Shaping a nanobody for a HypC-family chaperone

How does a binder grip a surface that is both greasy and acidic? Nonpolar side chains gain from being covered, while carboxylates are costly to strip of water unless they find a polar partner. That is the problem on this bacterial hydrogenase formation chaperone of the HypC/HybG/HupF family, where a helix bearing both kinds of residue lies beside nonpolar strand and loop residues.

The target sequence is: MCLAIPGKIISFEHLKDSPLMAKVSFGGIVKSVCMDWLPDSQVGDYVMVHVGYAISKVDEDEAEETLRLVKEMENQLNNDLNNN

The starting nanobody is: QVQLVESGGGSVQAGGSLRLSCAASGNTLFILTMGWFRQGPGKEREGVASISTYDGRTYYTDSVKGRFTISQDNAKNTIYLQMNSLKPEDTAMYFCAGSPVVLKSLNRREFYAYWGRGTQVTVSS

The predicted pose of the binder on its target:
């Protein structure tokens, strides 16, 4: 099981007769994700993704707090290292 | 990779107490929620208690409130479940679990990426 941060839905590709796909941003890296299991999702929603599929929505408050903590941990590491 | 190892299970008479421990090792920095789940005979795995590793906030299922206490020792990467006033209904396999996401409620097992093998708790009447 890979450790992952929540991804934010940034856009949908809604084609008739094809899987519902979305572009999902994971800390700035964008990947295409199948949304067939969460068809009521909207742009701005946060999701957990496994093997190319969105498997669950993450509550906005939970996702935002998760991302804030991850950023704080990364900032602390950067302040302790000689990084550009 | 993260490993979770539970200990402290066993048999006890109703009204007794047990303390479960779960030690986490490996790349544990980004475990933001830890918790205990249990699975009784013929039942689905259910959330019992969870704790936010970053601020210590705790959540409990109603049937254990006032009897069970989850706590953490961040220096040892360990969480505990103190189980008091045990009842036969508490008999189950207890699993430690960890999540890379802040979770503010129980029974969110799809968000838990790391699982221990479980420790058996048996409460006789």
């Amino acid at each position: 099981m890979c450790l992952a941060i929540p991804g934010k839905i940034i856009s949908f590709e809604h084609l008739k007769d094809s899987p519902l796909m979305a572009k999902v941003s994971f800390g700035g890296i964008v990947k295409s994700v199948c949304m067939d299991w969460l068809p009521d999702s909207q742009v701005g929603d946060y999701v957990m993704v496994h093997v190319g599929y969105a498997i669950s929505k993450v509550d906005e408050d939970e996702a935002e707090e998760t991302l804030r903590l991850v950023k704080e941990m990364e900032n602390q590491l950067n302040n302790d290292l000689n990084n550009n | 990779q993260v490993q979770l190892v539970e200990s402290g299970g066993g048999s006890v008479q109703a009204g007794g107490s047990l303390r479960l421990s779960c030690a986490a090792s490996g790349n544990t920095l980004f475990i933001l929620t830890m918790g205990w789940f249990r699975q009784g005979p013929g039942k689905e795995r259910e959330g019992v208690a969870s704790i936010s590793t970053y601020d210590g906030r705790t959540y409990y299922t109603d049937s254990v409130k006032g009897r069970f206490t989850i706590s953490q020792d961040n220096a040892k990467n360990t969480i505990y479940l103190q189980m008091n006033s045990l009842k036969p209904e508490d008999t189950a396999m207890y699993f430690c679990a960890g999540s890379p996401v802040v979770l503010k409620s129980l029974n969110r097992r799809e968000f838990y990426a790391y699982w221990g093998r479980g420790t058996q708790v048996t409460v006789s009447s």

Residues are numbered sequentially along each chain, not by an antibody scheme. Every structure here is computed, and every verdict on binding comes from a prediction of the interface, not a measurement. Each trial edits the template, meaning the best design so far, and is compared with it.

Should L to F at position 32, together with V to M at position 101, be avoided? The binder's L32, in CDR1, rests on target T66 and L69, and its V101, in CDR3, on target P6 and M48. No, the pair boosts predicted binding and becomes the template. F32 keeps the old contacts and adds target V70 and M73, while M101 extends to target V58 and T66. The binder's F30 also reaches target E74. Both larger side chains probably cover more nonpolar surface, though their shares cannot be separated.

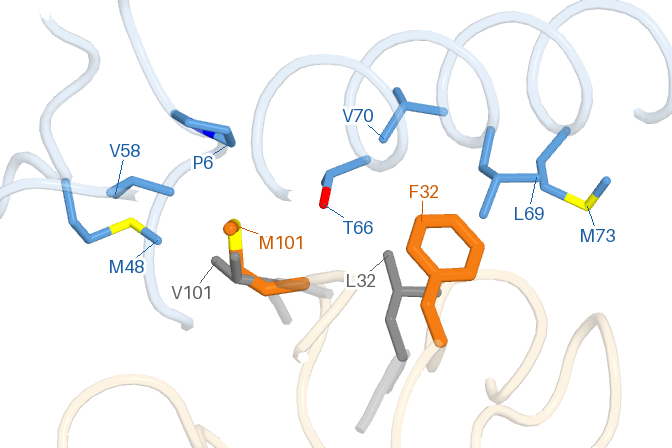
L to F at 32 and V to M at 101 near target P6, M48, V58, T66, L69, V70 and M73, with old side chains gray, new ones orange and target residues blue. Dashes in these pictures mark polar contacts in a single prediction; a bond that most other predictions lack is treated as absent in the text.

Would F to L at position 111 make the binder better? This CDR3 ring lies against target M48 and V58. Probably, yes, and the edit is carried forward. L111 touches the same residues, but its neighbors shift. The binder's R108 trades a salt bridge with target E62 for a hydrogen bond to the backbone of target K57, and M101 moves from target P6 toward E62. A smaller nonpolar group may let the loop settle more comfortably.

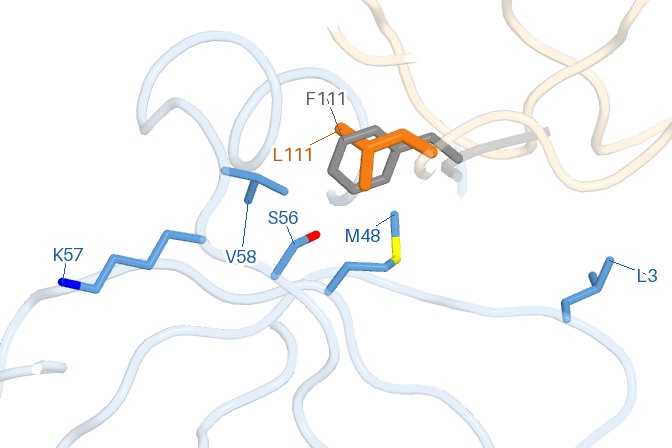
F to L at 111, with target M48, S56, K57 and V58.

Could Y to Q at position 54, with E to D at position 110, give the binder a tighter hold? Y54, in CDR2, hydrogen bonds to target E65 and leans on E65 and L69, while E110, in CDR3, only grazes target S56. Yes, the predicted hold is tighter, and both edits join the template. Q54 keeps only L69, and D110 still grazes S56. The binder's M101 regains target P6, while it and V102 lose side-chain packing against target T66. These contacts do not explain the gain, but the tyrosine's hydrogen bond appears dispensable.

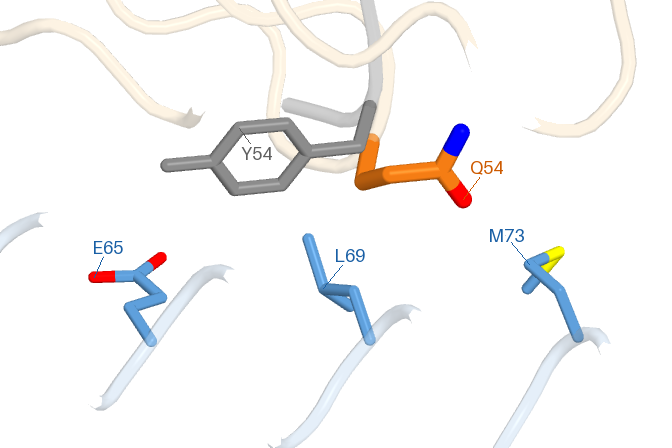
Y to Q at 54, with target E65, L69 and M73.

Should F to M at position 30, with P to K at position 100, be avoided? F30, in CDR1, nestles among target L3, V70, M73 and E74, and P100, in CDR3, brushes target L3, A4, M48 and T66. Yes, predicted binding drops sharply, so the template stays. M30 retains only V70 and M73, and K100 skims target C2, L3 and T66. Losing the broad ring could be costly, as could placing a charge in largely nonpolar surroundings.

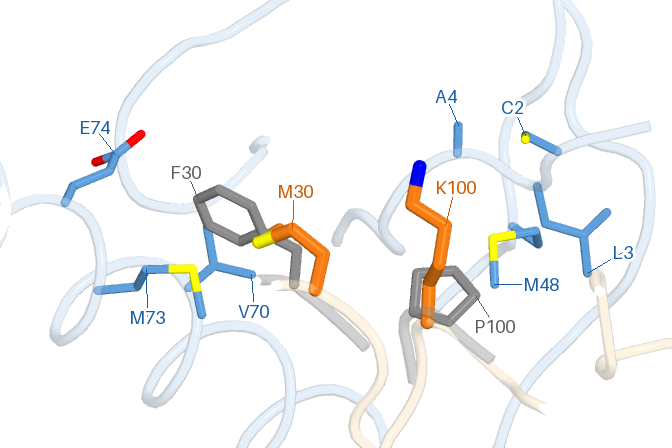
F to M at 30 and P to K at 100, with target C2, L3, A4, M48, V70, M73 and E74.

Would L to M at position 29, with L to H at position 103, make the binder better? L29, in CDR1, sits against target M73, and L103, in CDR3, has only glancing contact with target E62. Probably not; it looks worse and is set aside. M29 adds target L77, and H103 stays marginal to E62. Next door, the binder's K104 loses its salt bridge to target D61 and its packing against E62, which may outweigh the added contact.

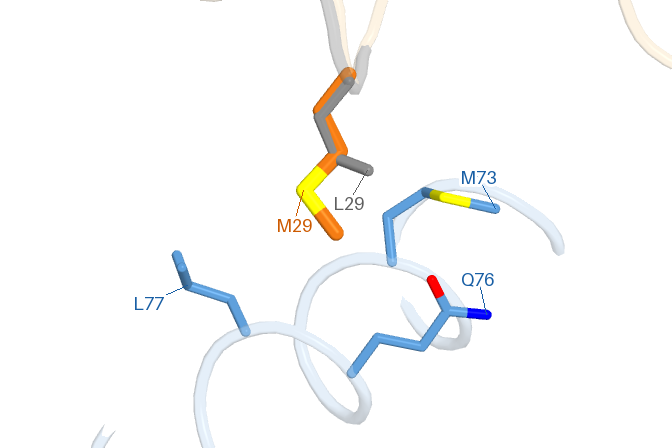
L to M at 29, with target M73, Q76 and L77.

Could P to L at position 100 tighten the hold? The proline lies at the fringe of target L3, A4, M48 and T66. No, the predicted hold stays similar, and the template keeps proline. L100 makes firmer contact with L3 and A4, while the binder's M101 slips off target P6. The gain and loss may cancel, and proline itself does not seem essential.

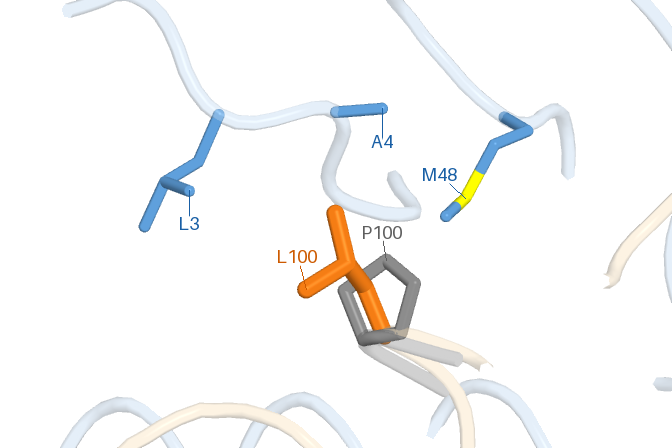
P to L at 100, with target L3, A4 and M48.

Should F to M at position 30, with F to Q at position 32, be avoided? The two rings share target V70 and M73, with F30 also covering L3 and E74, and F32 covering T66 and L69. Yes, predicted binding falls steeply, and the pair is discarded. The modelled binder has no reliable placement, so new contacts cannot be read. Removing both rings probably takes away its main nonpolar anchor on the helix.

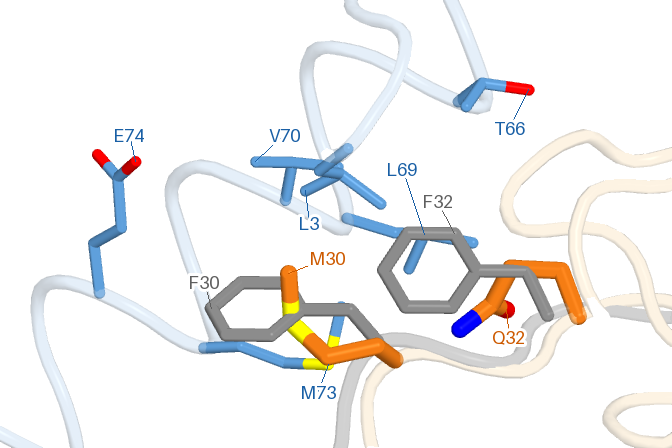
F to M at 30 and F to Q at 32, with target L3, T66, L69, V70, M73 and E74.

Would L to N at position 29, with L to T at position 103, improve the binder? The first leucine rests on target M73, and the second skirts target E62. Probably not; it looks far worse, and neither edit is kept. N29 still meets M73, and T103 gains a hydrogen bond to E62, but the binder's K104 loses target D61 and M101 loses target P6. The new bond may be poor compensation for a disturbed CDR3, though either edit could be responsible.

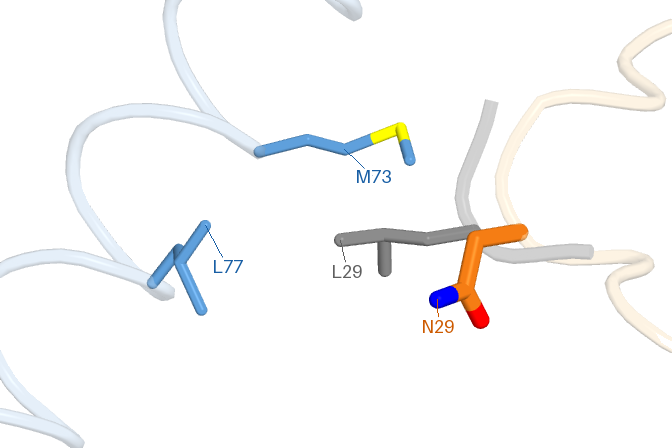
L to N at 29, with target M73 and L77.

Could P to G at position 100, with L to Y at position 111, give a tighter hold? P100 lightly meets target L3, A4, M48 and T66, and in the current template L111 rests on target V58. No, the predicted hold is much looser, and the template stands. G100 only brushes A4 and T66, while Y111 stays on V58. The binder's Q54 leaves target L69, and K104 loses target D61. Glycine may make the loop too flexible, or tyrosine may crowd a spot where leucine already outdid phenylalanine.

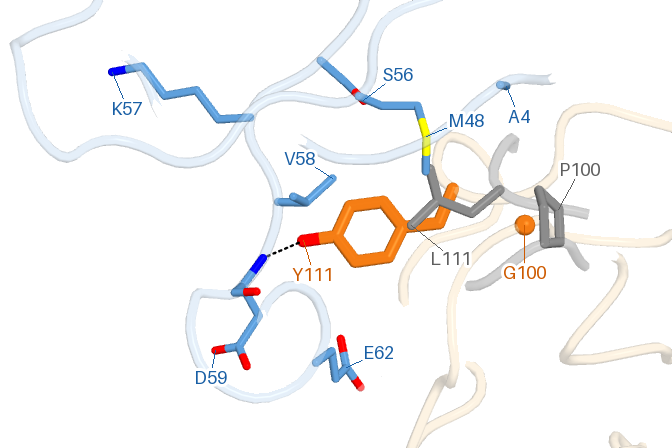
P to G at 100 and L to Y at 111, with target A4, M48, S56, K57, V58 and E62.

Should F to Y at position 30, with F to L at position 32, be avoided? F30 touches target L3, V70, M73 and E74, and F32 spans target T66, L69, V70 and M73. Yes, predicted binding drops, so both phenylalanines remain. Y30 picks up target M1 but gives up E74, and L32 falls short of V70. The shorter reach at 32 would fit the first trial, although the added hydroxyl at 30 may also matter.

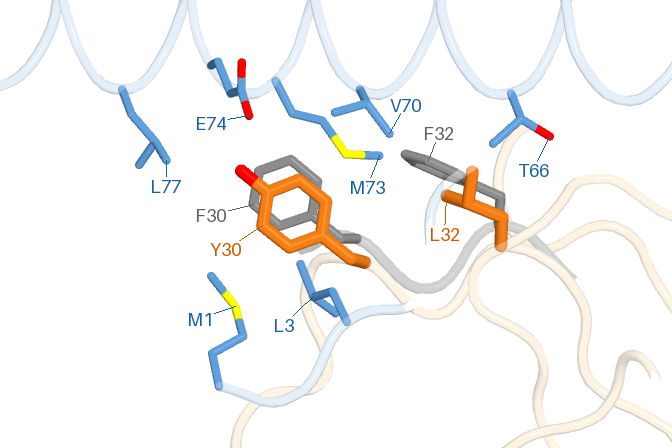
F to Y at 30 and F to L at 32, with target M1, L3, T66, V70, M73 and E74.

Would L to A at position 103 make the binder better? This leucine hardly meets the target, just grazing E62. Probably not; it looks worse, and leucine stays. A103 grazes E62 too, but the binder's M101, K104 and L111 lose target P6, D61 and V58, respectively. Since this edit comes alone, it suggests that L103 helps shape CDR3. That also fits the histidine and threonine variants, in which the D61 salt bridge likewise disappears.

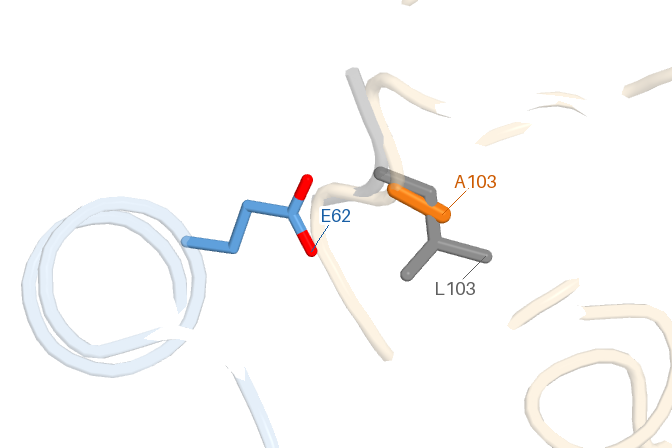
L to A at 103, with target E62.

Could Y to W at position 114 strengthen the hold? This CDR3 tyrosine just reaches target L3. No, the predicted hold is about the same, and the edit is not adopted. W114 and the binder's P100 both settle against L3, while M101 exchanges target P6 for T66. Extra cover at this edge seems to be worth little.

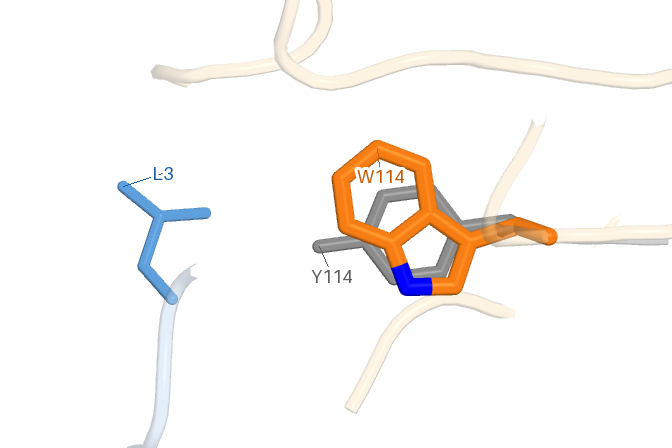
Y to W at 114, with target L3.

Should L to Q at position 29, with D to H at position 55, be avoided? L29 lies on target M73, and D55, in CDR2, sits near the like charge of target E65. Not necessarily; the pair is predicted to be neutral, and the template is unchanged. Q29 only skims target M73 and L77, and H55 makes faint contact with E65. Relief from repulsion might offset weaker packing, or both edits might matter little.

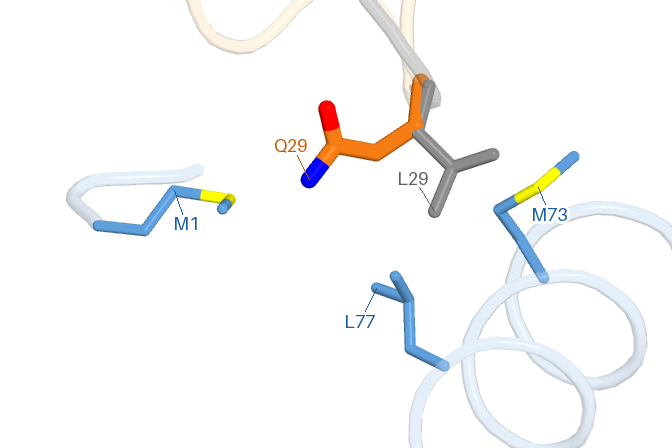
L to Q at 29, with target M1, M73 and L77.

Would S to D at position 105 make the binder better? This CDR3 serine lies at the margin of target E62. Probably not; it looks unchanged, so serine is retained. D105 brings a negative charge near E62, with no other contacts altered. Water may screen the repulsion at such a peripheral position.

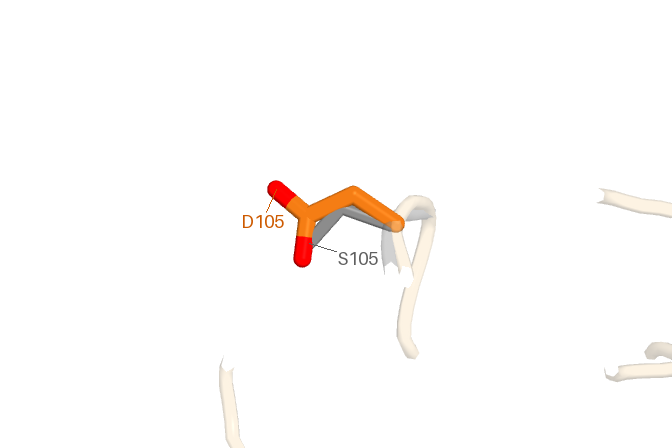
S to D at 105, with no target residue close enough to be drawn.

Could L to D at position 29 give a tighter hold? The leucine's partner is target M73. No, the predicted hold is far looser, and the edit is dropped. D29 scarcely reaches M73. Over in CDR3, K104 loses its salt bridges to target D61 and E65, and M101 leaves target P6. Because glutamine was tolerated here, at least alongside H55, polarity alone seems an unlikely cause. A short, charged side chain facing methionine on an acidic helix may unsettle the whole pose.

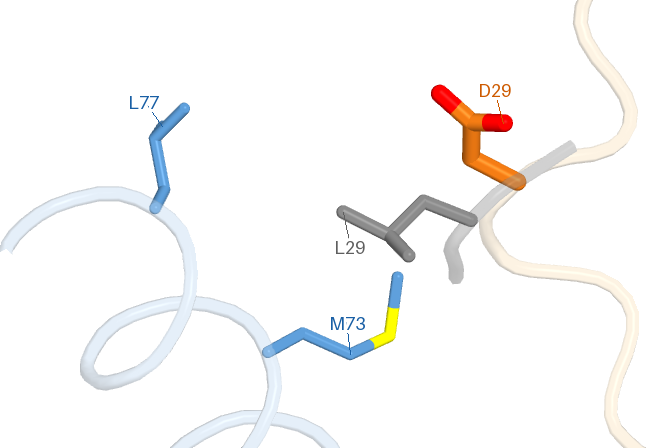
L to D at 29, with target M73 and L77.

Should F to S at position 32, with L to Y at position 111, be avoided? F32 covers target T66, L69, V70 and M73, and L111 contacts target V58. Yes, predicted binding drops heavily, and the template is kept. No trustworthy binding arrangement emerges. Serine probably leaves the helix's nonpolar face bare, but Y111 appeared in another much poorer variant and may share the blame.

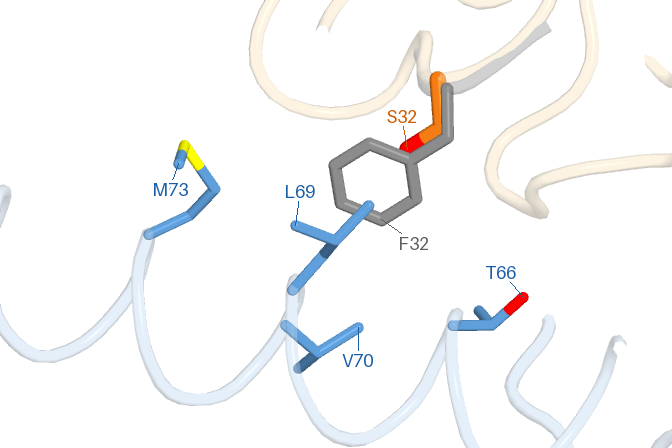
F to S at 32, with the variant laid onto the earlier design's pose beside target T66, L69, V70 and M73.

The best design is the template from the third trial, carrying F32, Q54, M101, D110 and L111. It is predicted to bind far better than the start, with a confidently modelled interface.

Its sequence is: QVQLVESGGGSVQAGGSLRLSCAASGNTLFIFTMGWFRQGPGKEREGVASISTQDGRTYYTDSVKGRFTISQDNAKNTIYLQMNSLKPEDTAMYFCAGSPMVLKSLNRRDLYAYWGRGTQVTVSS

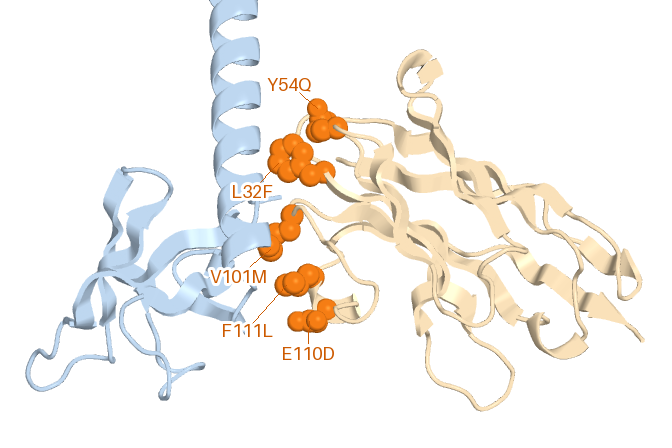
The whole final complex, with the target pale blue, the binder pale orange and side chains that differ from the start as orange spheres.

What does this target want from a binder? The predictions favor phenylalanines at binder positions 30 and 32, covering the target helix from T66 to E74, with leucine at 29 beside target M73. In CDR3 they favor methionine at 101 against target P6, M48 and V58, and a modest nonpolar side chain, leucine, at 111 against V58. The binder's V102 and R108 add hydrogen bonds involving backbone, at target T66 and K57. The acidic patch is met by the binder's K104, never itself edited, whose salt bridges to target D61 and E65 seem worth protecting, along with the neighboring L103.

The predictions argue against aspartate at binder position 29, alanine at 103 and phenylalanine at 111. On the evidence of paired edits, they also discourage replacing the CDR1 rings, lysine or glycine at 100, and tyrosine at 111. Added bulk near target L3 brings no expected benefit, and a new contact counts for little when established ones give way.